Side-chain preferences of a nanobody modelled against YoeB

The target is the endoribonuclease YoeB from Acaryochloris.

Target sequence: MSKRKSNISDQPLTVFRRYANLSPQFREDLKALAQTEPKLYDRTWVIIDNTLEDPFKGIGKPEPLKHIGSDIWSRRLSHEHRIVYVVRDERIDFIQAKYHY

Starting nanobody, numbered sequentially along the chain: QVQLVESGGGMVQPGGSLRLSCAASGFDLEDYIFSWVRRAPGKGPEWVSTIFTDGGLTSYADSVKGRFTISRDNAKNTLYLQMNSLKPEDTALYYCARVDFNKDKFEYAHWGQGTQVTVSS

The two are predicted to dock like this:
Amino acid sequence: MSKRKSNISDQPLTVFRRYANLSPQFREDLKALAQTEPKLYDRTWVIIDNTLEDPFKGIGKPEPLKHIGSDIWSRRLSHEHRIVYVVRDERIDFIQAKYHY
Amino acid sequence: QVQLVESGGGMVQPGGSLRLSCAASGFDLEDYIFSWVRRAPGKGPEWVSTIFTDGGLTSYADSVKGRFTISRDNAKNTLYLQMNSLKPEDTALYYCARVDFNKDKFEYAHWGQGTQVTVSS
């Protein structure tokens, strides 16, 4: 019997929310979007909130980036940009929101 | 000209340690995501570890967690992989690879030539 889950009927179900960690690169991307692409800036925040609610389903066609890591995911921000994030146990690390080259 | 040059490989007994280096030239290492990828004899490439542009954020394959540590020194433009508690299954050619985002894909667009790690008794 699983210690964690065999007693679900004895305990209220808790919706666990991860907190967001916005990396320095992601913060720079937000600034750039706010200045040049305000609709994408707004959409970035919608995607952040949606990702914290469920990191594996939702807005932007969530896709695992298996080639570069097991916990690394992306969501489409626009045709040209992806939001890249890493799913941790208690947080989500938001890595970048703009294409960089 | 973008170049990545791996070094630090060699032969070691099981339980030993090695530190791999990847010297980058032609670009600033701090601006990119990097991975170590290995290719064992007769196998395809296997992802080992990734370091993000925030040098404190990293990710590891389950097979190496707790034994390997990826890091970088931006002042020296060099990426590292510290490998401890080496096992025979870690025997492989190890590459550092720059992660680029091209036309809807994250891909390894630039690779080094690799450095051989051989773990045997």

Nothing here rests on measurement: every structure and every outcome is a prediction.

1. The first mutant combines L57I + F101W, and its predicted binding is stronger than that of the starting design. In CDR2, I57 keeps the leucine's contact with target D93 and adds I95. In CDR3, F101 lies against target R82 and Y99, whereas the larger tryptophan also reaches Q96, K98 and Y101. Binder D104 gains a backbone hydrogen bond to target R82 as well. Broader packing plausibly explains the gain, though neither mutation can be credited separately. This mutant becomes the incumbent, the design on which further mutations are made.

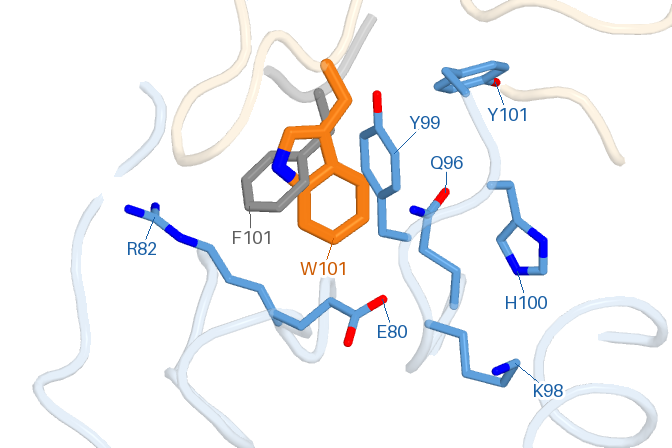
F101W beside target R82, Q96, K98, Y99 and Y101, with the old side chain in gray, the new one in orange and target residues in blue. Dashes in these pictures mark polar contacts in a single prediction; the description keeps to bonds found in a majority of the models.

2. F52P + F106S is predicted to impair binding severely. In the incumbent, F52 of CDR2 rests on target I72, V86 and I95, while F106 of CDR3 covers target L65, I68 and V84 and makes a backbone hydrogen bond to H67. The mutant cannot be placed reliably on the target, so its contacts are unknown. Stripping two aromatic rings from hydrophobic surfaces is a likely cause, and the pair is discarded.

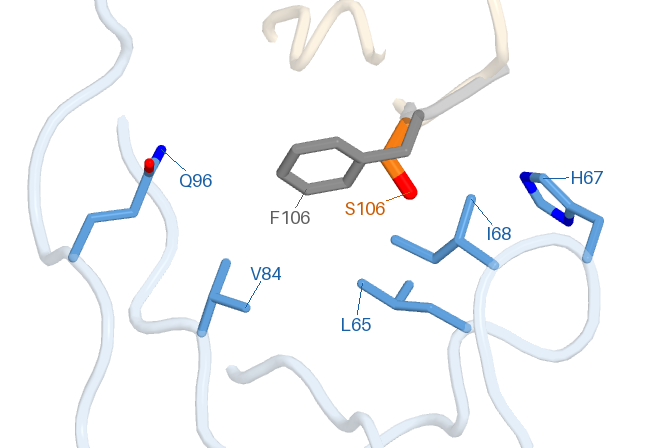
F106S with target L65, H67, I68 and V84.

3. I33Y, in CDR1, is expected to help. The isoleucine only grazes target Q96 and Y101, but the tyrosine packs against I95 and forms a hydrogen bond with Q96. A longer side chain with a polar tip appears to suit this spot, where a hydrophobic residue adjoins an amide. The mutation joins the incumbent.

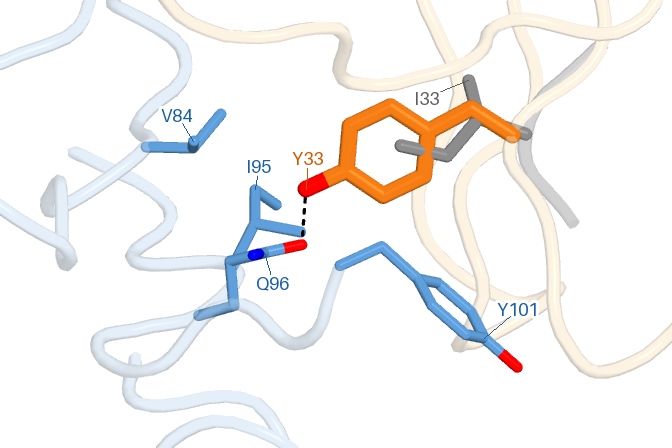
I33Y near target V84, I95, Q96 and Y101.

4. With F52H alone, predicted binding is much weaker. Histidine still meets target I72 and I95 but loses the phenylalanine's contact with V86. Its ring is smaller and more polar, and probably a poor match for a patch of aliphatic side chains that cannot hydrogen-bond to its nitrogens. The incumbent keeps F52.

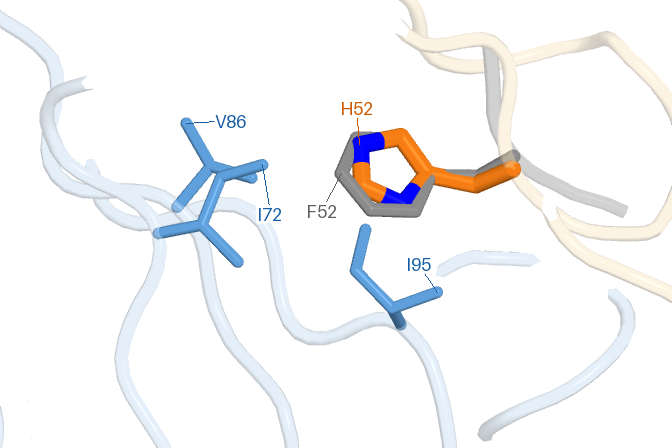
F52H with target I72, V86 and I95.

5. The triple mutant D54R + G55S + V99I ranks higher than the incumbent. In CDR2, D54 merely rests against target P24, whereas R54 forms a hydrogen bond with Q25 and a salt bridge with E28. S55 brushes target S23 and P24, where glycine has no stable contact, and I99 in CDR3 packs against target I68 as the valine does. Binder I57 loses a contact with target S23. Turning a negative charge positive near E28 is the most evident explanation, but its effect is not isolated. All three mutations are carried forward.

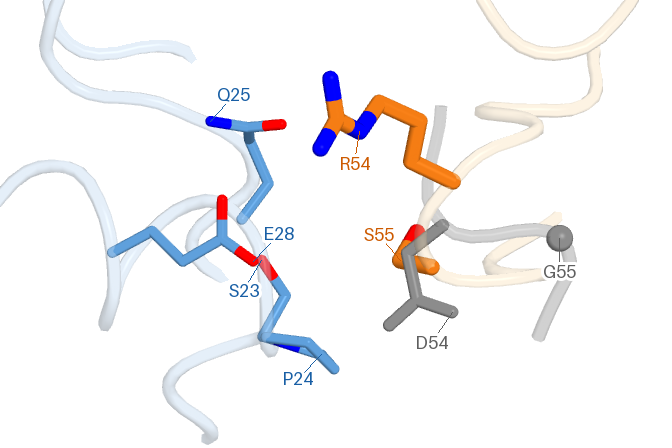
D54R + G55S alongside target S23, P24, Q25 and E28.

6. Y108F, in CDR3, is predicted to be harmless but brings no gain. Removing the hydroxyl removes a hydrogen bond to the backbone of target H67, while the ring stays against H67 and I68. The salt bridge from binder D104 to target R76 also disappears. Neither polar contact seems to contribute much, and the incumbent stands.

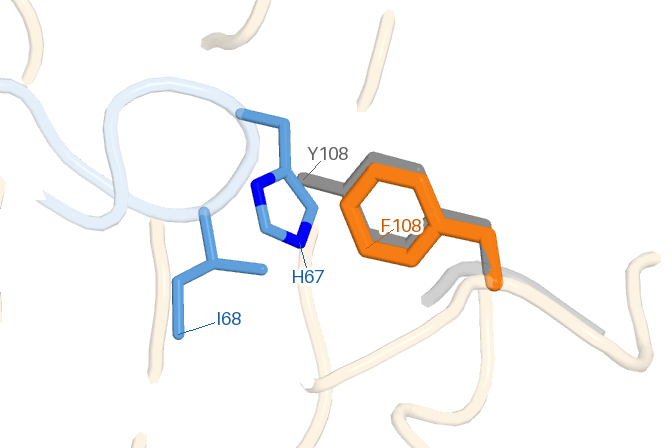
Y108F next to target H67 and I68.

7. Predicted binding is essentially unchanged by the CDR3 pair D104L + F106P. L104 trades the salt bridge to target R76 for packing against E80, R82 and Y99 and a backbone hydrogen bond to R82. P106 retains target L65, I68 and the backbone hydrogen bond to H67, and packs against H67 in place of V84. Binder W101 loses contact with target R82. Gains and losses may cancel, or each may be small; neither mutation is kept.

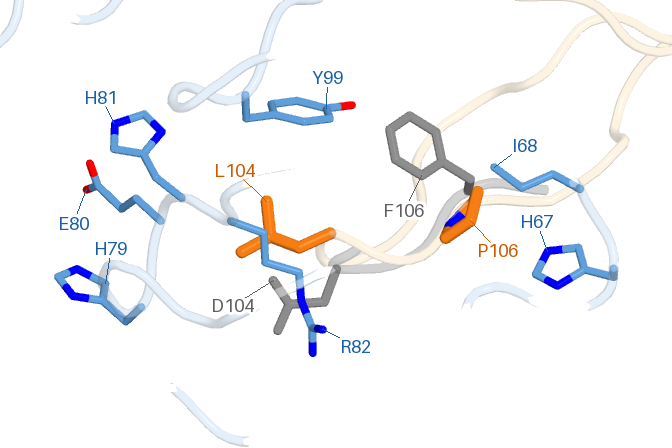
D104L + F106P among target H67, I68, E80, R82 and Y99.

8. D104G ranks level with the incumbent and is not adopted. Glycine has no side chain with which to pair with target R76, and it makes only a glancing contact with R82. The salt bridge therefore looks dispensable, perhaps because the attraction between the charges barely repays the cost of taking them out of water.

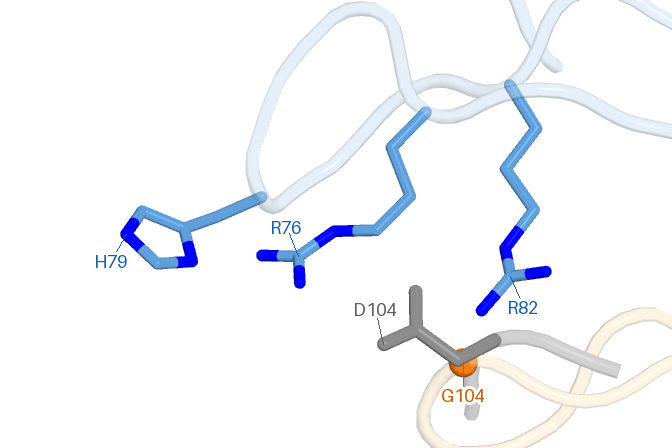
D104G with target R76, H79 and R82.

9. On its own, F106P is predicted to be neutral. Proline again gives up target V84 but lies against L65, H67 and I68 and preserves the backbone hydrogen bond to H67. Binder W101 shifts from target R82 to V84. A compact nonpolar ring apparently suffices here, which suggests that F52P drives the loss in the second mutant, although serine at 106 is not tested alone. The incumbent retains F106.

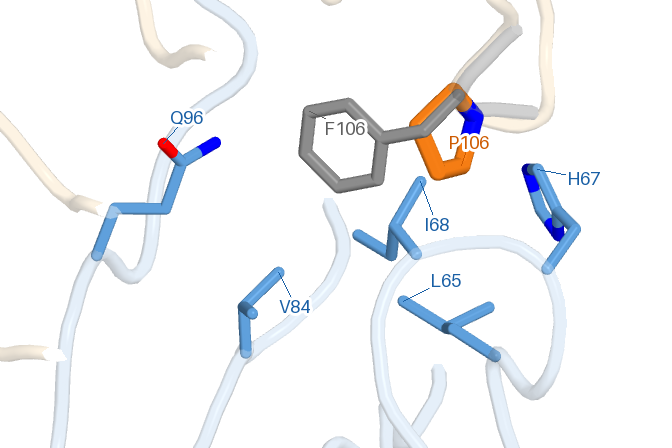
F106P beside target L65, H67, I68 and V84.

10. Y32L + W101Y is expected neither to help nor to hurt. In CDR1, Y32 touches target Y101, while leucine finds no lasting partner. At binder position 101, tyrosine keeps the packing against target R82 and Y99 but loses target Y101, and the backbone hydrogen bond moves from that residue to Y99. Contact with the target's terminal tyrosine thus seems optional. Both mutations are set aside.

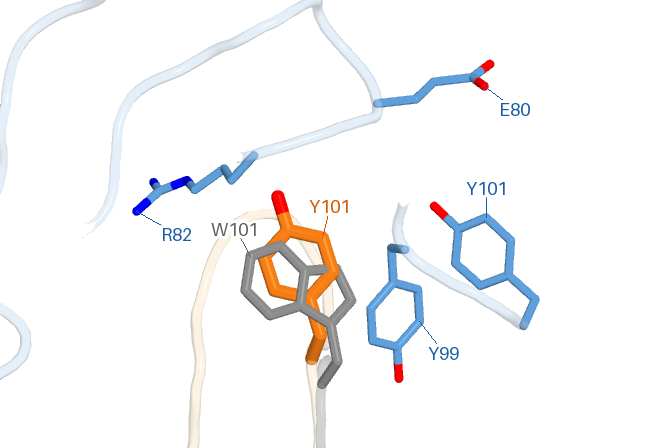
Binder mutation W101Y with target E80, R82, Y99 and Y101.

11. D104L by itself leaves predicted binding about where it was. The salt bridge to target R76 gives way to a backbone hydrogen bond to R82, an interaction that needs no particular side chain. Like glycine, leucine suggests that a negative charge is unnecessary here. The incumbent is unchanged.

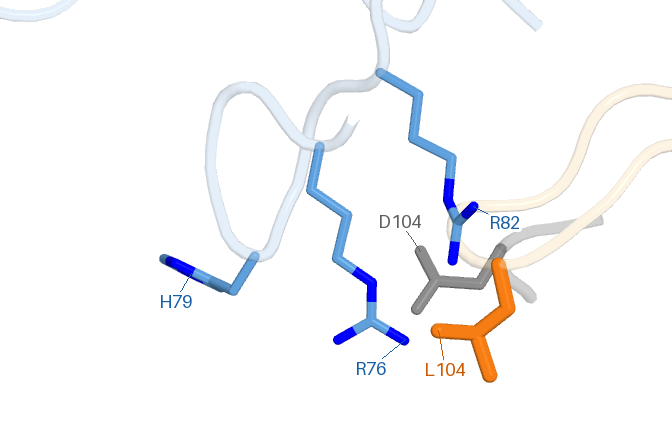
D104L near target R76, H79 and R82.

12. F52H + F106L + Y108R is predicted to be very harmful. In the present incumbent F52 spans target I72, V84, V86 and I95, of which histidine keeps only I95. L106 holds target L65 and I68 but loses V84 and the backbone hydrogen bond to H67. R108 scarcely reaches target H67, giving up the tyrosine's packing and hydrogen bond. Elsewhere, binder W47 loses target S70, while binder W101 and K103 pick up target V84 and Y99 respectively. Since F52H is very costly alone, the share of the other two mutations is unclear. None is retained.

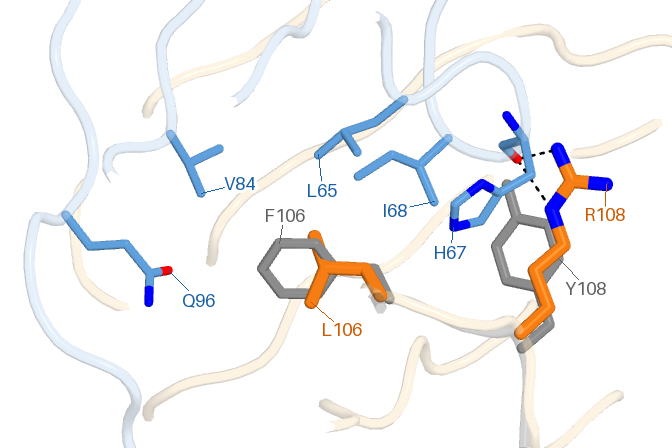
F106L + Y108R with target L65, H67, I68 and V84.

13. For D104Q + E107V, both in CDR3, no appreciable change in binding is predicted. Glutamine forfeits the salt bridge to target R76 and only skims H79 and R82. Binder position 107 hardly touches target H67, whether it holds glutamate or valine. Both acidic side chains appear peripheral, and the incumbent stays.

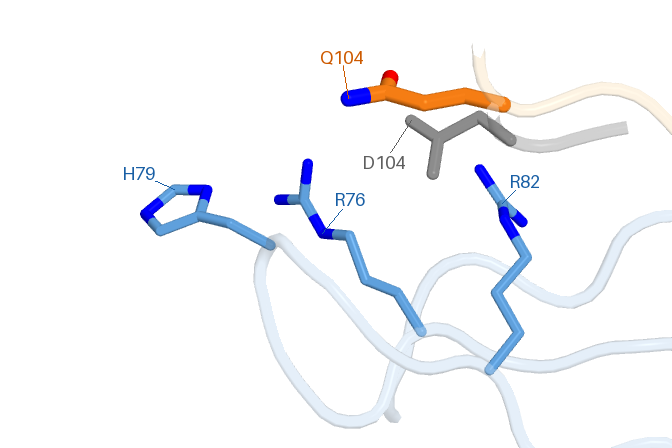
D104Q beside target R76, H79 and R82.

14. The single mutant F52L ranks far lower than the incumbent and is dropped. Leucine maintains contact with target I72 and I95 but not with V84 or V86. Hydrophobicity alone is evidently insufficient: the patch seems to need the broad, flat face of the phenyl ring to cover it.

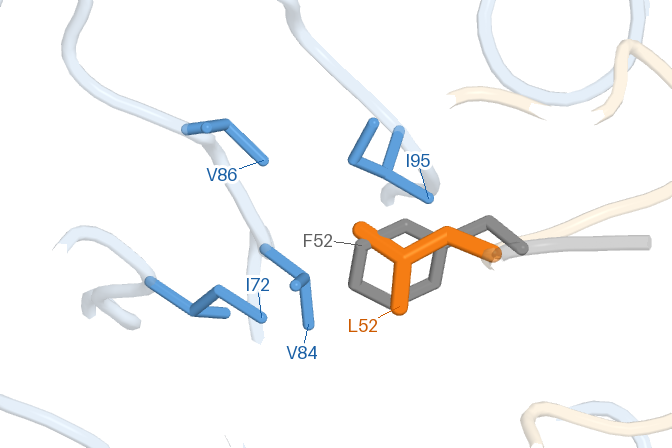
F52L with target I72, V84, V86 and I95.

15. F52E + W101F is expected to hurt. Glutamate keeps only target I95 from the phenylalanine's patch and brings a charge to a nonpolar surface. F101 still packs against target R82 and Y99 but loses Y101, its backbone hydrogen bond passing to Y99, and binder Y33 gains target V84. The same shift at position 101 is tolerated in the tenth mutant, so F52E is the likelier cause. The contacts do not clearly explain why the penalty is milder than with other replacements of F52. The incumbent holds.

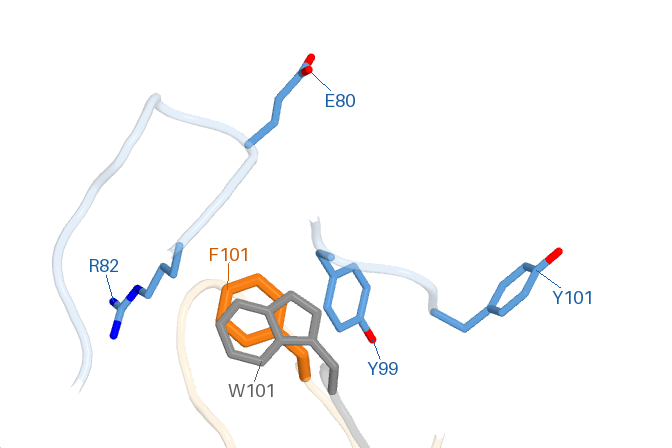
W101F near target E80, R82, Y99 and Y101.

16. Predicted binding is far weaker for S35G + F52V + R54K. In CDR1, glycine loses the serine's faint contact with target I68. V52 reaches only target I95, leaving I72, V84 and V86, whereas K54 reproduces the arginine's hydrogen bond to target Q25 and salt bridge to E28. Binder D104 also parts from target R76. The shrunken side chain at 52 is the most probable cause, though it is not isolated, and the mutant is discarded.

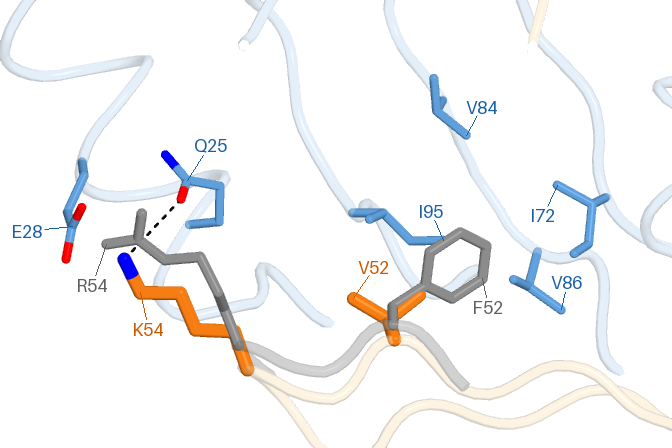
F52V + R54K with target Q25, E28, I72, V84, V86 and I95.

17. E30I + F52L + I57V is predicted to impair binding greatly. Position 30, in CDR1, has no persistent target contact before or after. L52 again keeps target I72 and I95 while losing V84 and V86. V57 adds target V86 to D93 and I95, binder S55 gains target I95, and the salt bridge from binder D104 to target R76 is lost. F52L alone could account for the result, and the neighbours' extra packing apparently cannot replace the ring. These mutations are not kept.

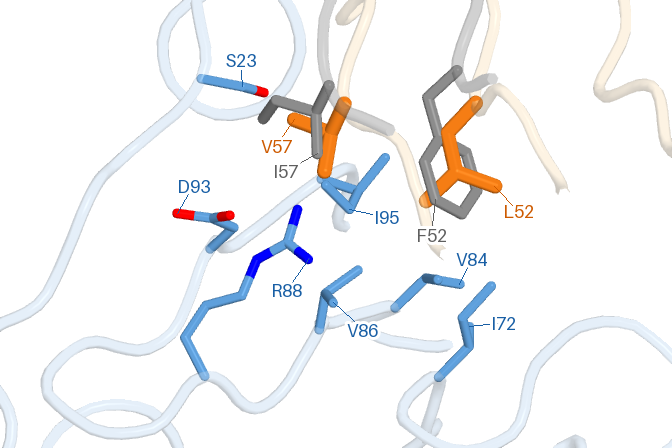
F52L + I57V among target I72, V84, V86, D93 and I95.

The best design overall is the fifth mutant, which carries I33Y + D54R + G55S + L57I + V99I + F101W relative to the start. Its predicted binding is far stronger than that of the starting nanobody, and its interface is modelled with confidence.

Final sequence: QVQLVESGGGMVQPGGSLRLSCAASGFDLEDYYFSWVRRAPGKGPEWVSTIFTRSGITSYADSVKGRFTISRDNAKNTLYLQMNSLKPEDTALYYCARIDWNKDKFEYAHWGQGTQVTVSS

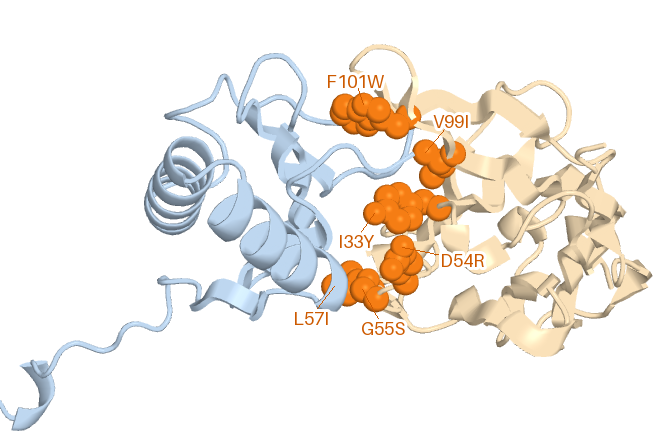
The whole final complex, with the target in pale blue, the binder in pale orange and the side chains that differ from the start as orange spheres.

The predictions favor, above all, phenylalanine at binder position 52, covering the hydrophobic strand residues I72, V84, V86 and I95 of the target. They also favor tyrosine at 33, which hydrogen-bonds to target Q96 and is the only gain traced to a single mutation. Other preferences are supported as parts of combinations: a long, positive side chain at 54 facing Q25 and E28 on the target's helix, with serine beside it at 55; isoleucine at 57 against target D93 and I95, and at 99 against target I68; and an aromatic ring at 101 against target R82 and Y99, where tryptophan is retained and tyrosine appears tolerated.

The target loop around H67 and I68 is held by binder W47, T50, F106 and Y108 through packing and hydrogen bonds involving the backbone. W47 and T50 are never varied, so their importance is inferred from contacts alone. Nonpolar packing seems to be what the loop needs from the other two, with phenylalanine or proline serving at 106 and tyrosine or phenylalanine at 108. Binder positions 32, 104 and 107 accept the replacements tried without predicted benefit. What the predictions disfavor is a smaller, polar or charged residue at 52: every mutant that gives up this phenylalanine ranks lower, even when new contacts form nearby.